# Redesigning a nanobody against a DUF6916 domain protein

The target was a DUF6916 domain-containing protein from a Saprospiraceae bacterium: MNIATFQELVGQEFKVTFSEEHEYMLTLAKVLEGNPIPELELEPYTLEFIGDVDSPVYSQGSFVVNHEKLGDMTLFLIPRQPDKNGIYYDCIVS

The starting binder was a nanobody of 114 residues: QVQLVETGGGLVQPGGSLRLSCTASGFTFDLFIMTWYRQAPGKQRELVAVIRGDGSSTNYTDSVRGRFTISRDNTKNMVYLQMNSLKPEDTAVYYCNVYGGDSWGQGTQVTVSS

In silico complex, binder last:
């Protein structure tokens, strides 16, 4: 699976299972080229997911993420400070 | 849940070699940069080596460059660290992890002494 596949899906919703009874739709808002790793010259990509501002904020963890075209994936989602536009999660991939 | 199991450590003389293994589970392994860290007694954990998800690119901290080689097998969800020309200052507990992850295994002890 490569980054171009995610780039084609920007703007689409992904179903995230935070627990068996807590599934939410998050939108893949951006695929960002990551900053260089501070000690090393590897550039990751960041998948930015945004959830509804009214949704609960979950701590960093490994969660099942589904998209119709990709099926199930288990991704590390790292929450960012929410704002008036929503609740953000970053997934650092390569 | 993420699980990381490090093996392959041991006692070795200066100049010797060891190969560390890391078995990873609980995430879609080939999407993620994998890392080796080490922590010597009384010191902060430091990044040693990184490898891109598809294995196409690697990098190393200066103190190990040319002596250590990181590799991965995505069919087995494994990461390796081949350590050659070991020095006493390489003595540490070695950990693998996903870059940016906060789940840690037990680590594997590497001791380099005469």
């Amino acid at each position: 699976m490569n980054i171009a596949t995610f780039q084609e899906l920007v703007g689409q919703e992904f179903k995230v299972t935070f627990s068996e009874e807590h599934e939410y739709m998050l939108t893949l808002a951006k695929v960002l080229e990551g900053n260089p790793i501070p000690e090393l010259e590897l550039e990751p990509y960041t998948l930015e997911f945004i959830g509804d501002v009214d949704s609960p904020v979950y701590s960093q963890g490994s969660f099942v993420v589904n998209h119709e075209k990709l099926g199930d994936m288990t991704l590390f989602l790292i929450p960012r400070q929410p704002d008036k536009n929503g609740i953000y999660y970053d997934c650092i991939v390569s | 849940q993420v699980q990381l199991v490090e093996t392959g450590g041991g006692l070795v003389q200066p100049g010797g070699s060891l190969r560390l293994s890391c078995t990873a589970s609980g995430f879609t392994f080939d999407l993620f940069i994998m890392t080796w860290y080490r922590q010597a007694p009384g010191k902060q954990r430091e990044l040693v080596a990184v490898i891109r998800g598809d294995g196409s690119s690697t990098n190393y901290t200066d103190s190990v460059r040319g002596r250590f080689t990181i590799s991965r097998d995505n069919t087995k969800n494994m990461v390796y660290l081949q350590m050659n020309s070991l020095k006493p200052e390489d003595t540490a507990v070695y950990y693998c992890n996903v870059y940016g992850g906060d789940s840690w295994g037990q680590g594997t002890q590497v001791t380099v002494s005469s």

Residues are numbered sequentially along each chain, without an antibody numbering scheme. All structures and outcomes here were computed, and none was measured.

The site combined a largely hydrophobic patch on the target's strands with neighboring loops. Binder F32, in CDR1, lay against target L75, F76, C91, I92 and V93, flanked by hydrogen bonds from binder T28 to target T74 and from binder L31 to target S94. CDR2 faced the target loop from I37 to P44, where leucines alternate with glutamates. CDR3 reached target I37, Q60, F76 and I92.

Each mutant was made from, and compared with, the best design so far, called the incumbent.

## 1. R52Y

Binder R52, in CDR2, hydrogen-bonded to the backbone of target E43 and rested against target S94. With tyrosine there, predicted binding worsened. The mutant could not be placed reliably on the target, but a rigid ring may have been unable to reproduce arginine's reach to the loop backbone. The starting design remained the incumbent.

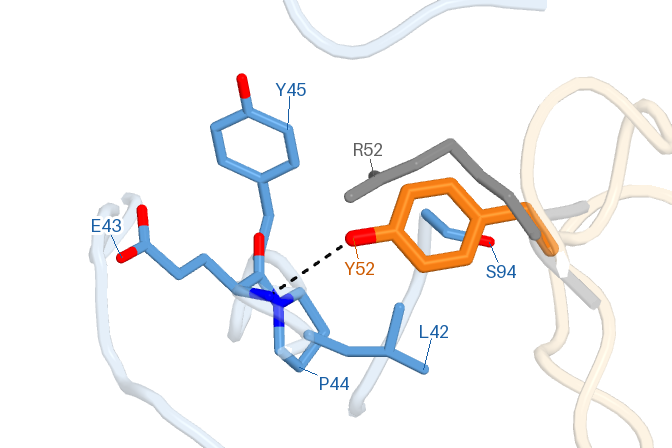
Binder change R52Y near target L42, E43, P44 and S94, with the old side chain gray, the new one orange and target residues blue. Here and below, any dashes link polar atoms that lie close in one sampled model; the text follows the consensus of the predictions, so the two can differ.

## 2. G26Q/V50F/Y99L/D102Q

The backbone of binder G26 bonded to target S62, while binder V50 touched target L40 and L42. In CDR3, Y99 lay against target I37 and I92, and D102 grazed target Q60. The computed verdict on this mutant was detrimental. No dependable pose emerged. Resizing the hydrophobic side chains facing the loop may have spoiled the fit, though no single change could be blamed.

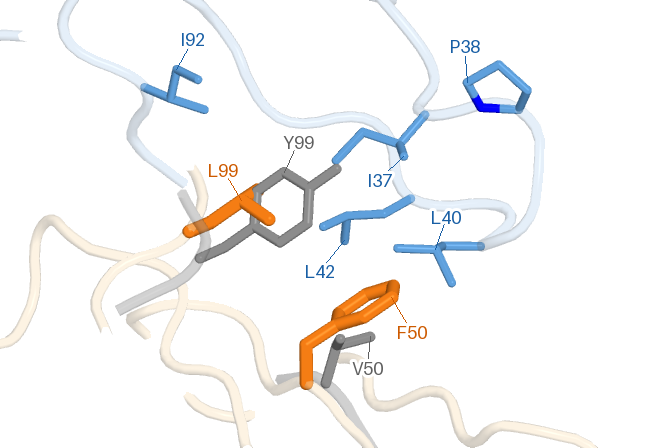
Binder changes Y99L and V50F with target I37, L40, L42 and I92.

## 3. G101R

Binder G101, in CDR3, only brushed target Q60. In the presence of G101R, predicted binding appeared greatly enhanced, and the mutant became the incumbent.

The arginine lay against target F76, probably covering aromatic surface that glycine could not reach. Binder Q1 and V2 also gained hydrogen bonds to target S62. These gains apparently outweighed the loss of packing between binder L31 and target M1, and between binder F32 and target I92.

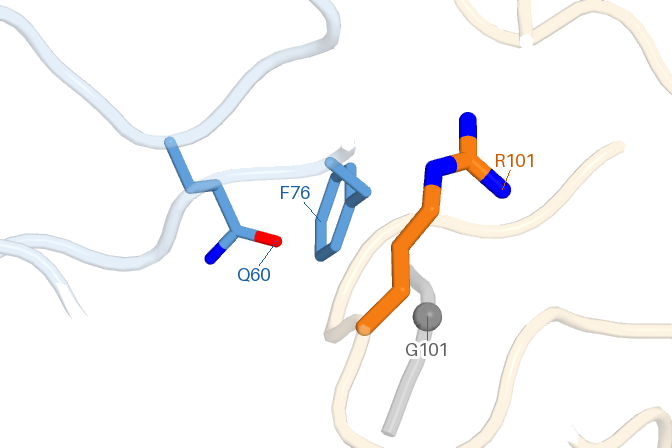
Binder change G101R with target Q60 and F76.

## 4. F27S/V50R/G53E/D102E

Binder F27 lightly touched target S62 and T74, and binder V50 met target L40. The backbones of binder G53 and D102 bonded to target S94 and Q60, respectively. In the model, these changes left the nanobody far worse at binding. Its placement was uncertain. A charge beside a target leucine, or crowding at binder position 53, could have contributed.

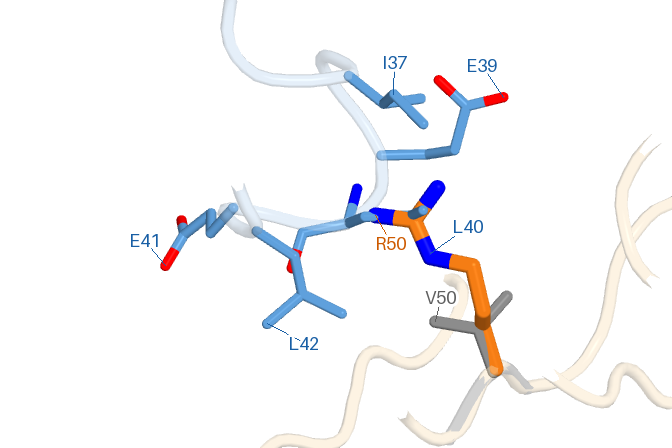
Binder change V50R, overlaid on the incumbent's pose, with target I37, E39, L40, E41 and L42.

## 5. S57K

Binder S57, in CDR2, made only marginal contact with target L42. For S57K, the predicted binding verdict was unfavorable, and the incumbent stood.

The lysine packed against target L42 and hydrogen-bonded to the backbone of target E41, while binder Q1 lost its backbone bond to target S62. With local gains and a distant loss, the contacts did not clearly explain the decline.

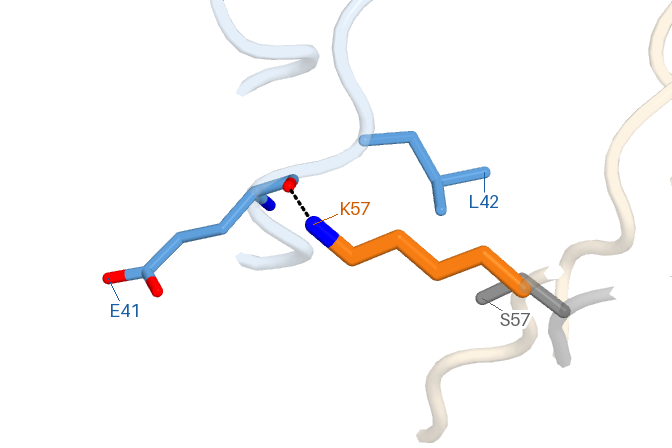
Binder change S57K with target E41 and L42.

## 6. G53A

Binder G53, in CDR2, used its backbone to hydrogen-bond with S94, the last residue of the target chain. With alanine there, modelled binding worsened sharply. The bond disappeared, and the alanine scarcely reached S94. Glycine permits close approaches and backbone angles that other residues resist, so even a methyl group may have disturbed the geometry.

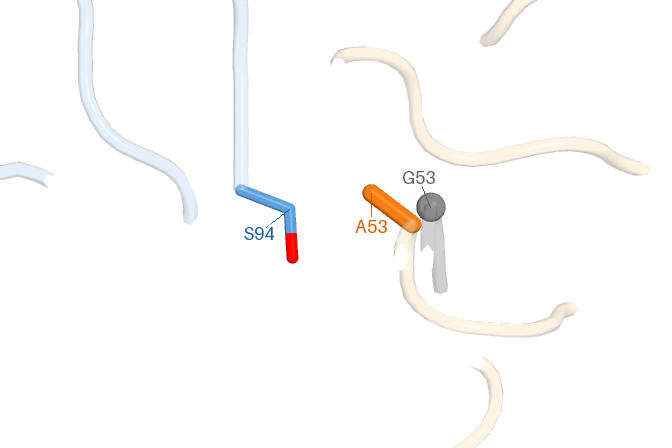
Binder change G53A with target S94.

## 7. D30S/V50A/R52N/S57K

Binder D30, in CDR1, had no consistent target contact. In CDR2, V50 touched target L40, R52 rested on target S94, and S57 grazed target L42. This combination was predicted to be beneficial, and all four changes entered the incumbent.

Binder K57 formed a salt bridge with target E43 and packed against L42 and E43. Binder A50 still met target L40, N52 only skimmed target L42 and S94, and S30 remained unengaged. New packing joined binder I33, V98 and D102 to target L42, F76 and Q60, respectively.

S57K had been unfavorable alone, so its value may have depended on its neighbors. Removing the positive R52 perhaps let the lysine approach E43, although no mutant isolated that effect.

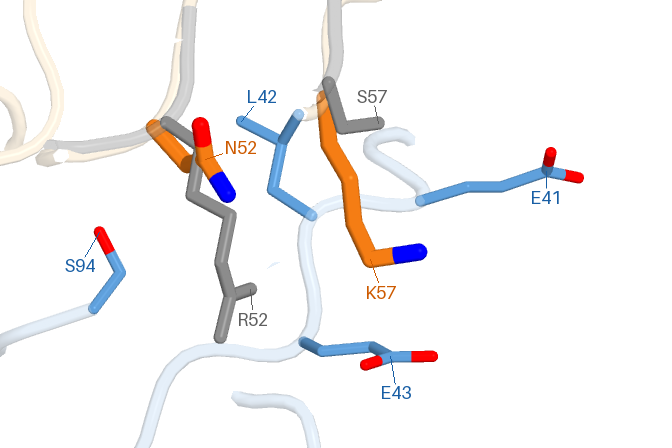
Binder changes R52N and S57K with target E41, L42, E43 and S94.

## 8. G53K

In the new incumbent, binder G53 still made its backbone bond to target S94. With lysine present, predicted binding appeared diminished, and the change was dropped.

K53 lay against target S94 and bonded to its backbone, which may have partly compensated for losing glycine. However, binder K57 and V98 lost their packing on target L42 and F76, and binder D102 lost its bond to target Q60. Accommodating the side chain seemed to unsettle the wider interface.

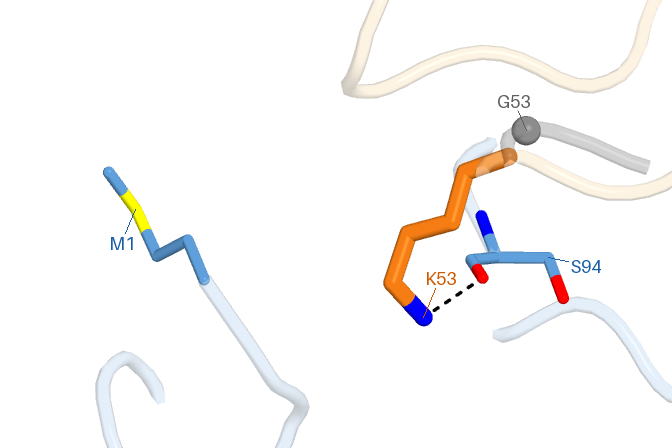
Binder change G53K with target M1 and S94.

## 9. G26Y/F27G/I51T/R101L

In CDR1, G26 bonded to target S62, and F27 brushed target S62 and T74. Binder I51 grazed target L42, and binder R101 covered target F76. The model suggested that this mutant was much worse at binding. It yielded no trustworthy pose. Besides the loss of arginine, replacing F27 and I51 may have removed internal support for the binder's loops, a role that needs little target contact.

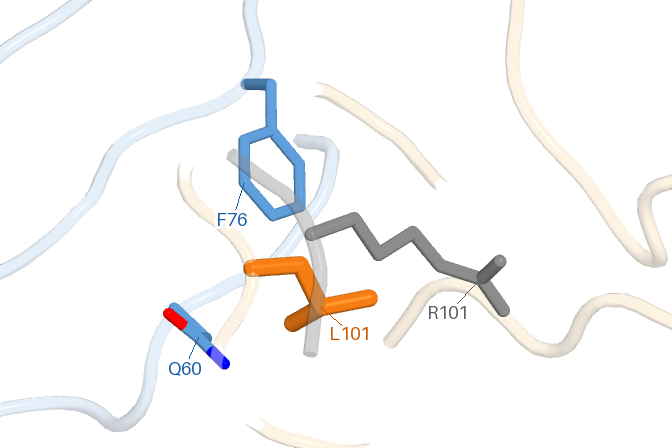
Binder change R101L with target Q60 and F76.

## 10. G26N/G53L/T58S/Y99K

Binder G26 and G53 made backbone bonds to target S62 and S94. Binder T58 skimmed target L42, and Y99 rested on target I37 and I92. For this set, the computed verdict was strongly unfavorable. New contacts could not be assigned with confidence. Losing G53 had already proved costly in the model, and a lysine facing two isoleucines plausibly added to the penalty.

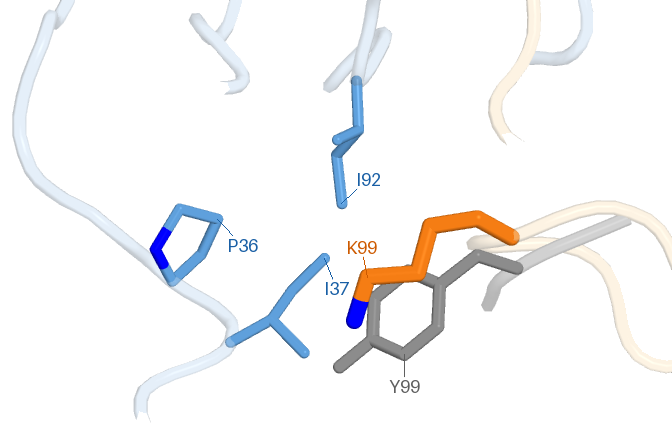
Binder change Y99K, overlaid on the incumbent's pose, with target P36, I37 and I92.

## 11. G53P

This change put proline in place of the binder glycine that bonded to target S94. Predicted binding worsened greatly, and the complex had no well-defined arrangement. Proline lacks a backbone amide hydrogen and restricts the chain's angles, either of which could have disrupted this part of CDR2.

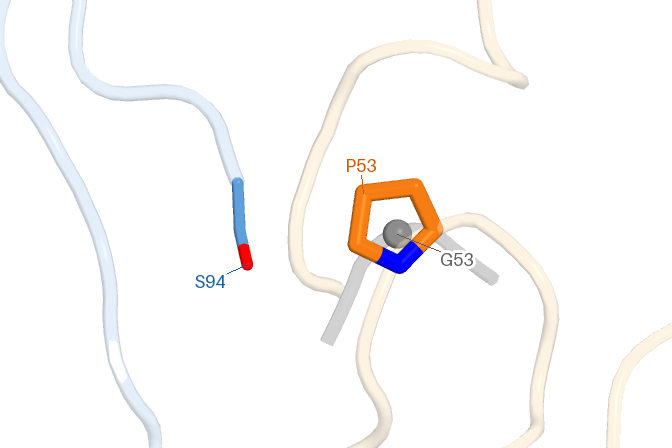
Binder change G53P with target S94.

## 12. F32L

Binder F32 sat on the strand patch formed by target L75, F76, C91 and V93. The leucine mutant was computed to be highly detrimental. No reliable pose was available to inspect. Leucine is also hydrophobic, so the result suggested that this patch needed the size or flat shape of the ring as well.

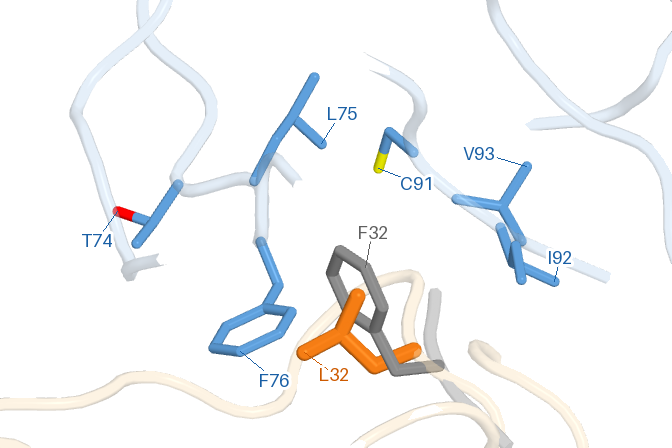
Binder change F32L with target L75, F76, C91, I92 and V93.

## 13. Y99E

Binder Y99 spanned target I37 in the loop and I92 in a strand. In the presence of Y99E, modelled binding appeared greatly diminished.

The glutamate kept contact only with target I37. Binder V2 and G26 lost their bonds to target S62, as did binder D102 to target Q60. New packing of binder F27 on target F76, and of binder L31 on target M1 and M73, did not compensate. A charged carboxylate probably suited the isoleucines poorly, and the binder seemed to shift in response.

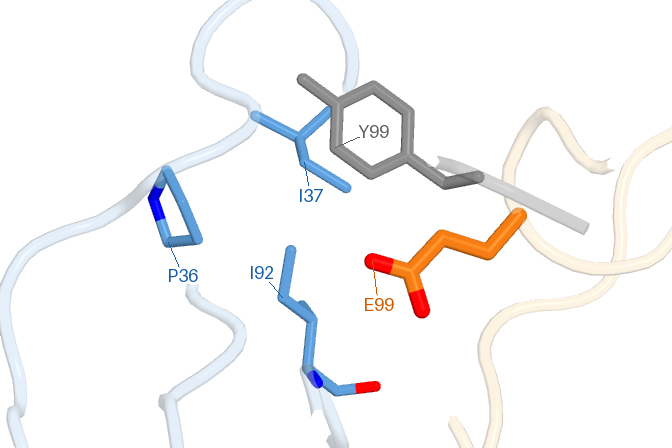
Binder change Y99E with target P36, I37 and I92.

## 14. R101S

Binder R101 lay against the ring of target F76. In the model, serine left the nanobody worse at binding, so arginine was retained.

S101 still touched F76, and binder L31 regained target M1, but binder V98 lost its packing on F76 and binder K57 on target L42. Merely touching the ring was apparently insufficient, and the longer arginine probably covered it more fully.

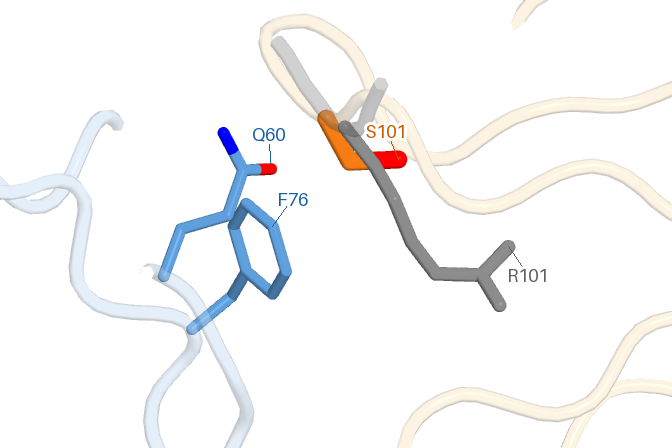
Binder change R101S with target Q60 and F76.

## 15. G26D

Binder G26, at the start of CDR1, bonded through its backbone to target S62. For G26D, the predicted verdict was favorable, and the mutant became the incumbent.

Aspartate preserved the bond and added no contact, while binder V98 lost its packing on target F76. The contacts therefore did not explain the gain. One possibility is that replacing glycine made the loop less flexible.

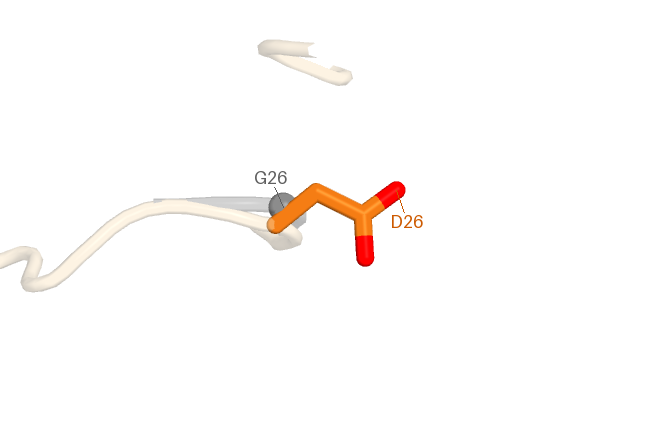
Binder change G26D, with no target residue near enough to be drawn.

## 16. F27R/T28H/F32R/D102F

Binder F27 grazed target S62 and T74, T28 hydrogen-bonded to target T74, and F32 occupied the hydrophobic strand patch. The backbone of binder D102 bonded to target Q60. With these changes, predicted binding worsened severely. The mutant had no convincing placement. Putting arginine's charge on the hydrophobic patch was a likely cause, though it could not be separated from the other changes.

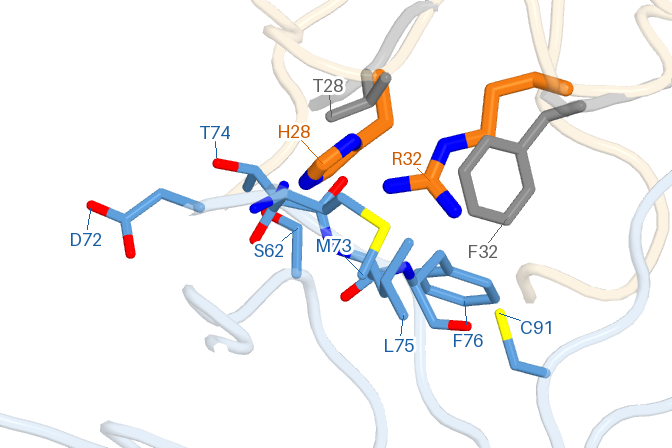
Binder changes F32R and T28H, overlaid on the incumbent's pose, with target S62, T74, L75, F76 and C91.

## 17. T28H/K57E/T58V/D102S

Binder T28 held the backbone of target T74 through both its own backbone and its hydroxyl. Binder K57 paired with target E43, T58 brushed target L42, and D102 bonded to target Q60. The computed verdict was strongly detrimental, and the incumbent stood.

Every replaced residue made only glancing contact. The bonds to target T74 and Q60 and the salt bridge were gone, along with a bond from binder N59 to the backbone of target E39. Histidine probably could not mimic threonine's short hydroxyl reach, and glutamate would be expected to repel the acidic loop, but their separate shares remained unknown.

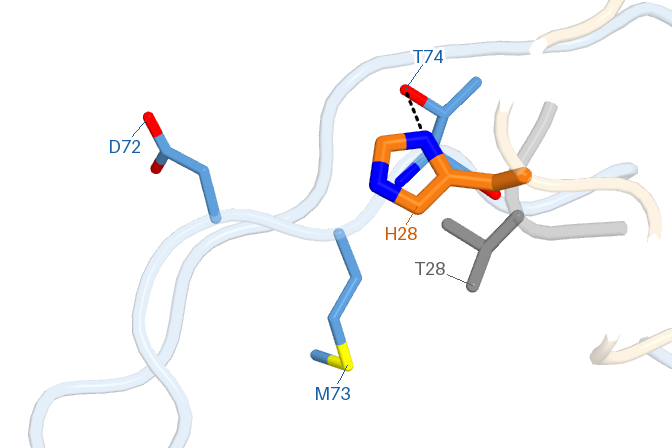
Binder change T28H with target D72, M73 and T74.

## The final design and what the target favors

The best design was mutant 15, which carried G26D/D30S/V50A/R52N/S57K/G101R. It was predicted to bind far better than the start, with a confidently modelled interface.

Its sequence was: QVQLVETGGGLVQPGGSLRLSCTASDFTFSLFIMTWYRQAPGKQRELVAAINGDGSKTNYTDSVRGRFTISRDNTKNMVYLQMNSLKPEDTAVYYCNVYGRDSWGQGTQVTVSS

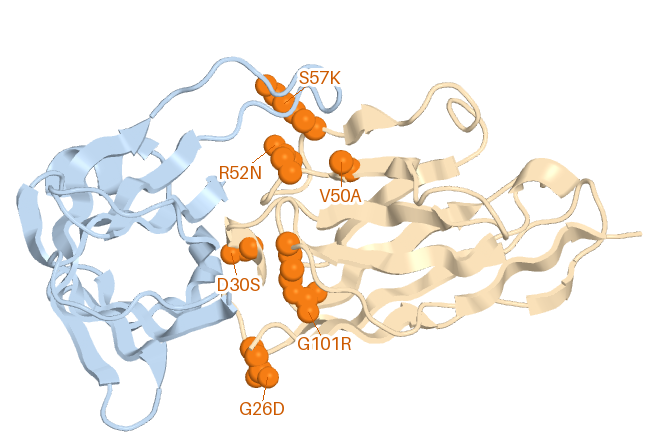
The whole final complex, with the target pale blue, the binder pale orange and side chains that differ from the start as orange spheres.

The predictions favor aromatic side chains on this target's hydrophobic surfaces: binder F32 on target L75, F76 and C91 to V93, and binder Y99 against target I37, L40 and I92. At binder position 101, they prefer a long arginine over glycine or serine beside target F76.

Around this core, they favor preserving the hydrogen bonds from binder Q1, V2 and D26 to target S62, T28 to target T74, L31 and G53 to target S94, and D102 to target Q60. Aspartate is preferred to glycine at binder position 26, whereas glycine outperformed every replacement tried at 53. Binder K57 can pair with target E43, but it was favored only together with D30S/V50A/R52N.

The changes to avoid, by these predictions, are a side chain at binder position 53, a smaller aliphatic residue at 32 and an acidic one at 99. Combined mutants also argue, less directly, against a positive charge at 32 or 99, a bulky residue at 28 and a negative charge at 57.